Mutating a nanobody against an electron transfer flavoprotein domain protein

The target, a Pseudomonadota protein with an electron transfer flavoprotein alpha/beta-subunit N-terminal domain: MKKQILVIAKCNKVEALRVGVGLTLLNDAVQIDVLGGIEDSPEIREQLEVVDFAEIPYALLDESASAYSRLAADVLRADVVYVI

The starting nanobody, 125 residues long: QVQLQESGGGLVQPGGSLRLSCAASGFSISLYVMGWFRQAPGKEREFVAASSRTGDKTNYADSVKGRFTISTDNAKNTVYLQMNSLNSGDTAVYYCAAPVTNNVFNTGESEVLYWGQGTQVTVSS

The site took in a target strand (Y58 to L61), the loop residues flanking it, a loop around D40, and helical residues including L48, D52 and R70. All structures and binding outcomes here were computed, and none was measured in an assay. Numbering is sequential along each chain, with no antibody scheme.

In the starting model, the binder's CDR1 put S28 and L31 against target D40 and Y32 against target L60, while R53 in CDR2 formed a salt bridge with target D52. CDR3 paired with the target strand through the backbones of V100 and N102. Mutated positions are always the binder's, and each variant was compared with the parent, the best design up to then.

The first variant combined Y to R at position 32, N to D at position 102 and L to F at position 113. What happened to predicted binding was that it dropped sharply, leaving no reliable pose. N102 had hydrogen bonded to the backbone of target I56 and Y58. Aspartate has a similar shape but lacks the amide NH2 that can donate to backbone carbonyls, a plausible cause, although Y32 and L113 had also been packing on the target.

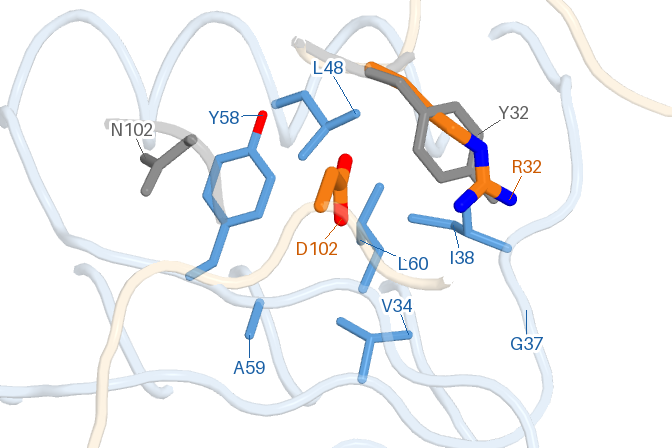
N102D and Y32R laid onto the parent's pose near target Y58 and L60, with old side chains gray, new ones orange and target residues blue. Each close-up shows one of several predicted models, with close polar atoms joined by dashes; some don't hold up in repeat predictions, and the text doesn't count them.

With Y to H at position 32 and V to I at position 100, there was reason to expect stronger binding. H32 rested on target L60 as the tyrosine had. I100 kept the backbone hydrogen bond to L60 and packed on target A59, where valine had touched L61. Both swaps may simply have fitted the strand better, but the gain could not be assigned to either. This became the parent.

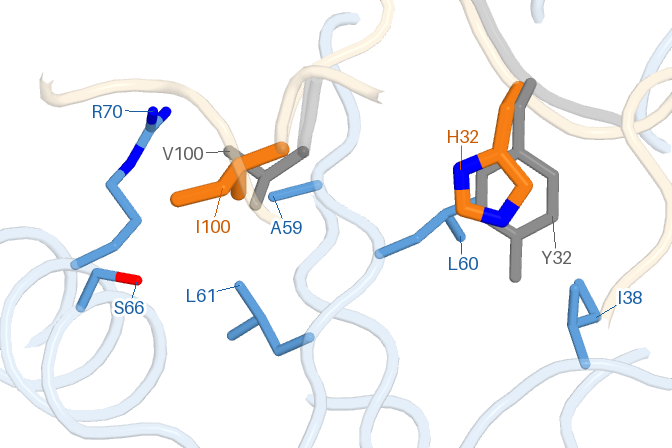
V100I and Y32H beside target A59, L60 and L61.

The computed outcome of P to F at position 99 with V to P at position 104 was a complex about as stable as before. Neither CDR3 position touched the target consistently, before or after, which probably explained the tolerance. The parent stayed.

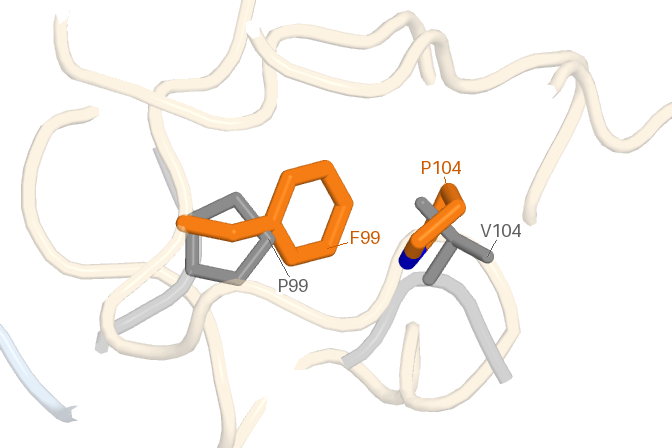
P99F and V104P, with no target residue near enough to draw.

Introduced together, H to K at position 32 and I to L at position 100 gave a lower predicted affinity. K32 reached the backbone of target Y58, while L100 left A59 for target R70 and lost its backbone bond to L60. The pose shifted, and although contacts appeared elsewhere, binder N102 lost its backbone pairing with Y58. The new contacts apparently did not make up for the strand pairing.

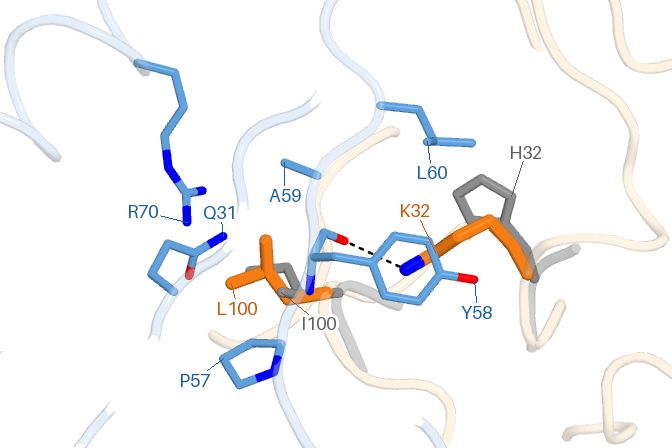
I100L and H32K near target Y58, L60 and R70, with the old binder laid onto the new pose.

Honestly, the mutant with S to Y at position 28 and L to H at position 31 looked like a step backward in the predictions. Y28 still packed on target D40 but lost the serine's hydrogen bond, as did nearby binder S30. H31 made its own bond to D40 and reached target L48 and Y58. Yet binder I100 and N102 both lost their backbone pairing, suggesting that a bulkier CDR1 had pulled CDR3 off the strand.

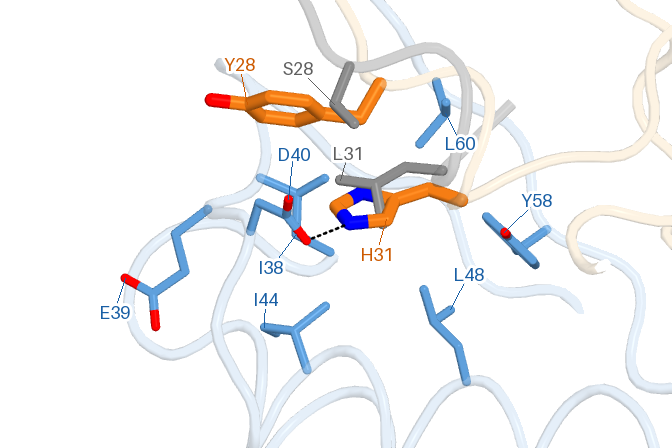
L31H and S28Y near target I38, D40 and L48.

After S to D at position 28, N to Y at position 102 and Y to W at position 114, predicted binding deteriorated badly, and no pose could be trusted. Aspartate would have put a negative charge beside target D40, and tyrosine was unlikely to reproduce the short reach of N102 to the target backbone. Either could have sufficed. Y114 had only grazed target D62.

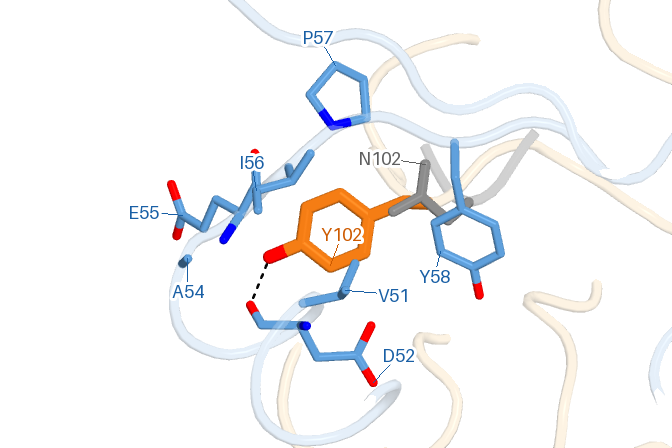
N102Y near target I56, P57 and Y58.

Next came S to W at position 28 with N to L at position 102, and modelled binding went far down, with no dependable placement. Leucine is roughly asparagine's size, but its side chain cannot hydrogen bond. Tryptophan also replaced a small partner of target D40 with a large ring, so the blame could not be divided.

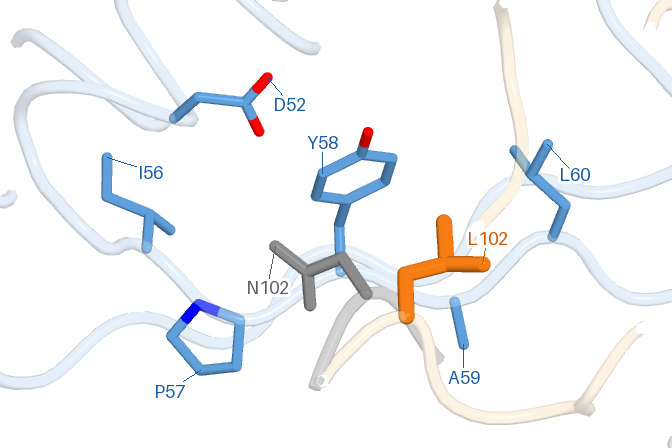
N102L near target I56, P57 and Y58.

L to M at position 113 with Y to F at position 114 was expected to make binding neither stronger nor weaker. The flexible methionine spread over target L60 and L61 as well as D62, and F114 skimmed D62 just as the tyrosine had. Touching more residues brought no evident benefit at this edge, and the parent was kept.

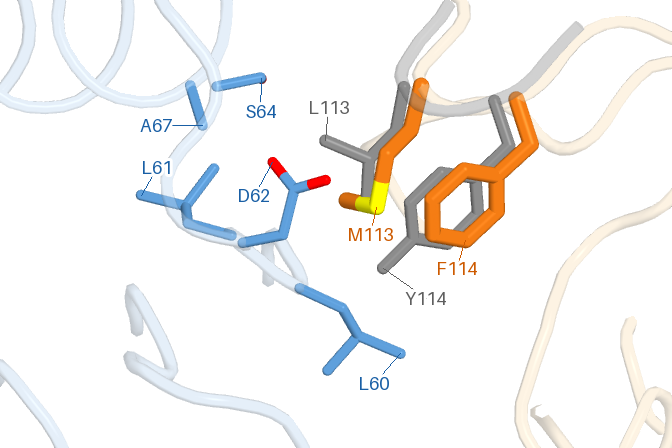
L113M and Y114F beside target L60, L61 and D62.

The predicted outcome of S to H at position 28, H to Y at position 32 and I to D at position 100 was a severely destabilized complex with no settled pose. Tyrosine had been accommodated at 32 in the starting design, so suspicion fell on the other two. Aspartate would have brought charge where I100 packed on target A59, and histidine may have crowded target D40.

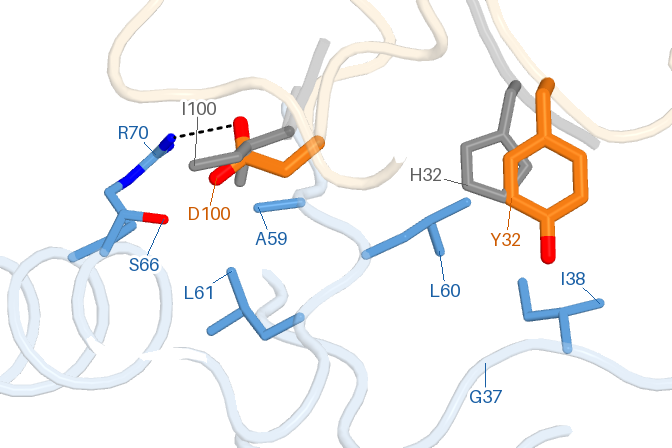
I100D and H32Y near target A59, L60 and R70.

Put into the binder, L to H at position 31 and R to K at position 53 gave a heavily compromised predicted affinity and no credible pose. L31 had packed on target I38 and D40, and R53 had lain across target L48 while pairing with D52. H31 had retained a pose earlier, so disturbing both loops at once may have been the trouble.

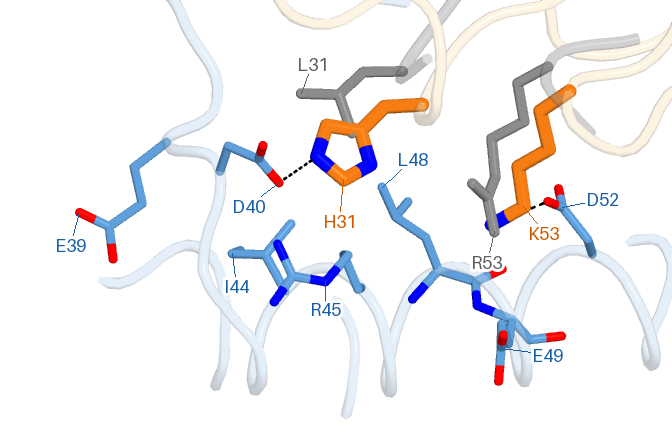
L31H and R53K near target D40, L48 and D52.

The mutant with S to A at position 30, P to F at position 99 and N to L at position 106 looked like a large improvement in the modelling. S30 had hydrogen bonded to target D40 and R45, whereas alanine only brushed them. F99 and L106 made no lasting target contact, though binder T101 now packed on target A59. The contacts did not really explain a gain this big. All three mutations went into the new parent.

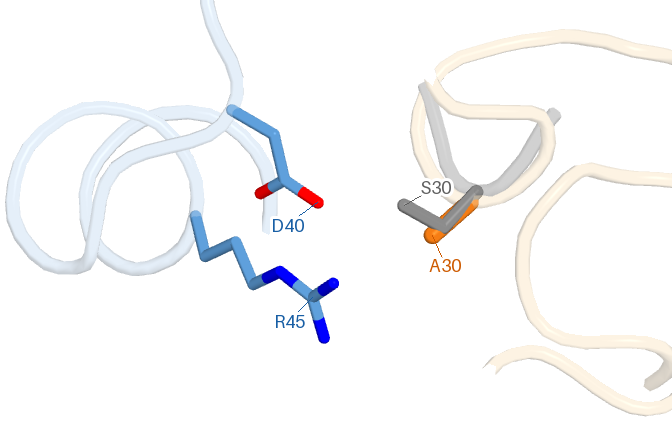
S30A beside target D40 and R45.

Following N to M at position 102 and L to F at position 113, computed binding deteriorated drastically, and the binder had no convincing position. Methionine could not stand in for the amide's bonds to the backbone of target I56 and Y58. Position 113 had accepted methionine, which made 102 the likelier culprit, though phenylalanine at 113 was never tried alone.

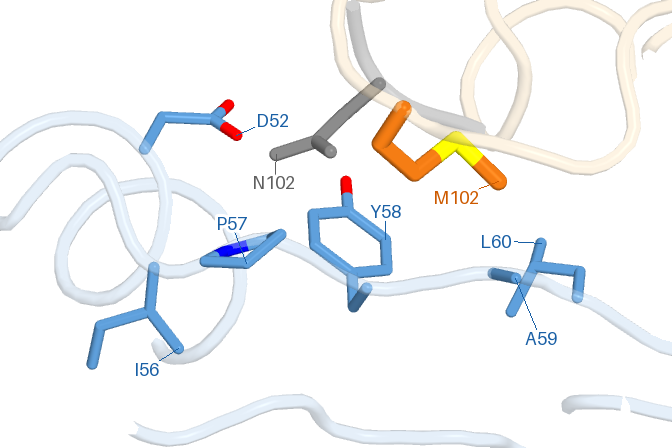
N102M near target I56, P57 and Y58.

What happened with L to D at position 31 and N to W at position 102 was that predicted binding fell steeply, again without a reliable pose. Aspartate traded a nonpolar contact with target I38 for likely repulsion from D40. Tryptophan was probably too large for the asparagine's spot against target P57 and Y58.

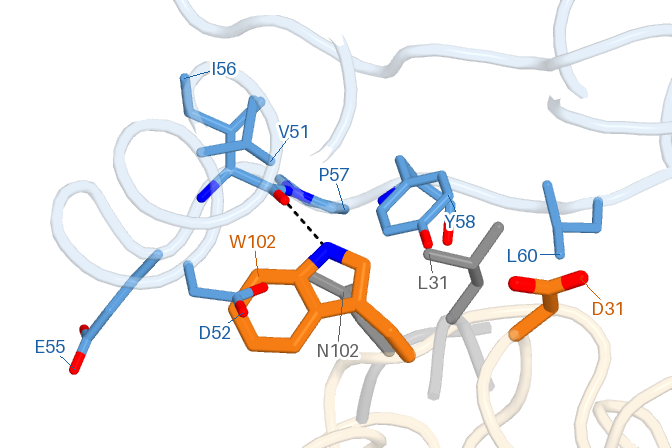
N102W and L31D near target P57, Y58 and L60.

Reverting A to S at position 30 and I to V at position 100 gave reason to expect weaker binding. S30 regained its hydrogen bond to target D40. V100 kept the backbone bond to target L60 and packed on A59 and R70, while binder T101 lost its contact with A59. Restoring a hydrogen bond was evidently no guarantee of a better complex.

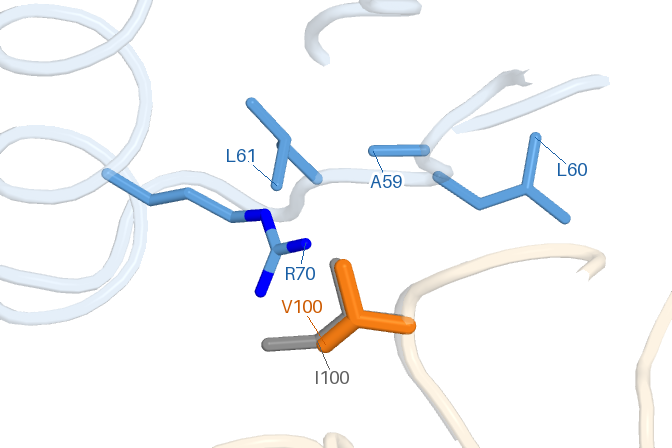
I100V near target A59, L60 and R70.

The modelled outcome of I to V at position 100 with L to A at position 106 was an essentially unchanged complex, so the parent stayed. V100 made the same contacts as in the previous variant, binder T101 again left target A59, and A106 stayed clear of the target. The comparison pointed to serine at 30 as the previous variant's problem, and to A30 as a likely source of the earlier gain. Perhaps those polar bonds did not repay the cost of displacing water.

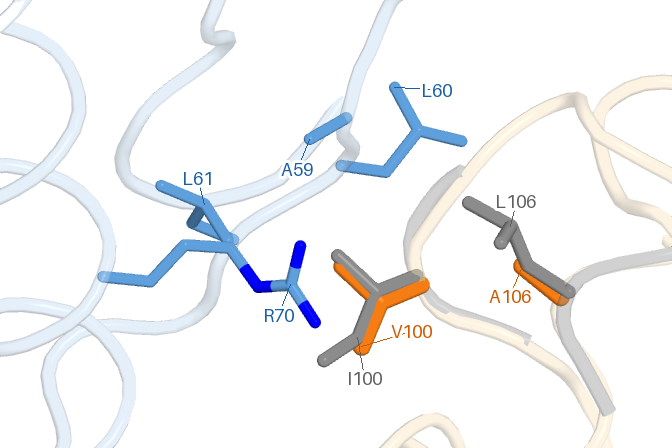
I100V and L106A, with target A59, L60, L61 and R70.

Introducing L to I at position 31 and R to T at position 53 gave a far poorer predicted affinity. I31 kept target I38 but exchanged D40 for L48 and L60. T53 hydrogen bonded to target D52, as binder N102 now did too, but the salt bridge and the arginine's packing on L48 were gone. A short neutral side chain seemed a poor substitute, though I31 may have contributed.

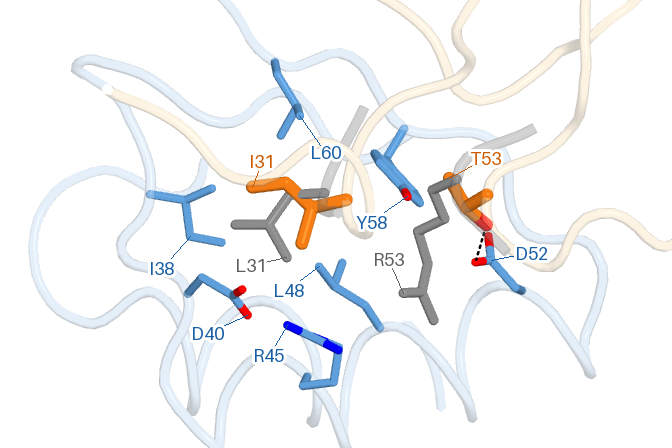
L31I and R53T near target I38, L48 and D52.

The mutant with A to H at position 30, H to R at position 32 and R to K at position 53 looked like a step backward for predicted binding. H30 packed on target R45, R32 bonded to the backbone of target L60, and binder Y114 gained a hold on target D62. K53 preserved the salt bridge with D52 but no longer packed on target L48, and binder L31 lost target I38. Those nonpolar contacts may have been worth more than the additions.

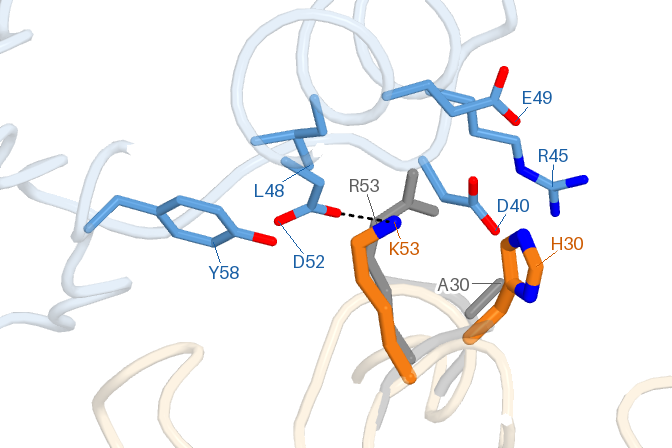
R53K and A30H near target R45, L48 and D52.

The best design overall carried A30, H32, F99, I100 and L106. It was predicted to bind far better than the start, with moderate confidence in the modelled interface.

Its sequence: QVQLQESGGGLVQPGGSLRLSCAASGFSIALHVMGWFRQAPGKEREFVAASSRTGDKTNYADSVKGRFTISTDNAKNTVYLQMNSLNSGDTAVYYCAAFITNNVFLTGESEVLYWGQGTQVTVSS

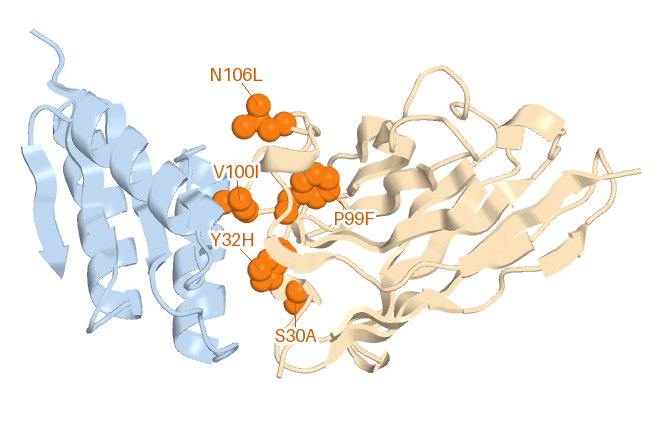
The final complex, with the target pale blue, the binder pale orange and the side chains that differ from the start as orange spheres.

For this target, the predictions favored a CDR3 paired with the exposed strand, binder position 100 to target L60 and 102 to Y58. Position 100 suited a beta-branched hydrophobe, isoleucine or valine. Asparagine looked like the residue to keep at 102, since every variant replacing it lost its pose, although each carried other mutations too.

Around that core, the models favored a small serine at 28 by target D40, alanine at 30, leucine at 31 on target I38, histidine at 32 on target L60, and arginine at 53, offering both charge for target D52 and packing for L48. The binder also retained E111 paired with target R70, which was never varied, and took leucine or methionine at 113. Positions 99, 104, 106 and 114 seemed permissive. The predictions argued against acidic or bulky groups facing D40, charge at 100, long basic residues at 32, and extra contacts gained at the expense of the strand pairing.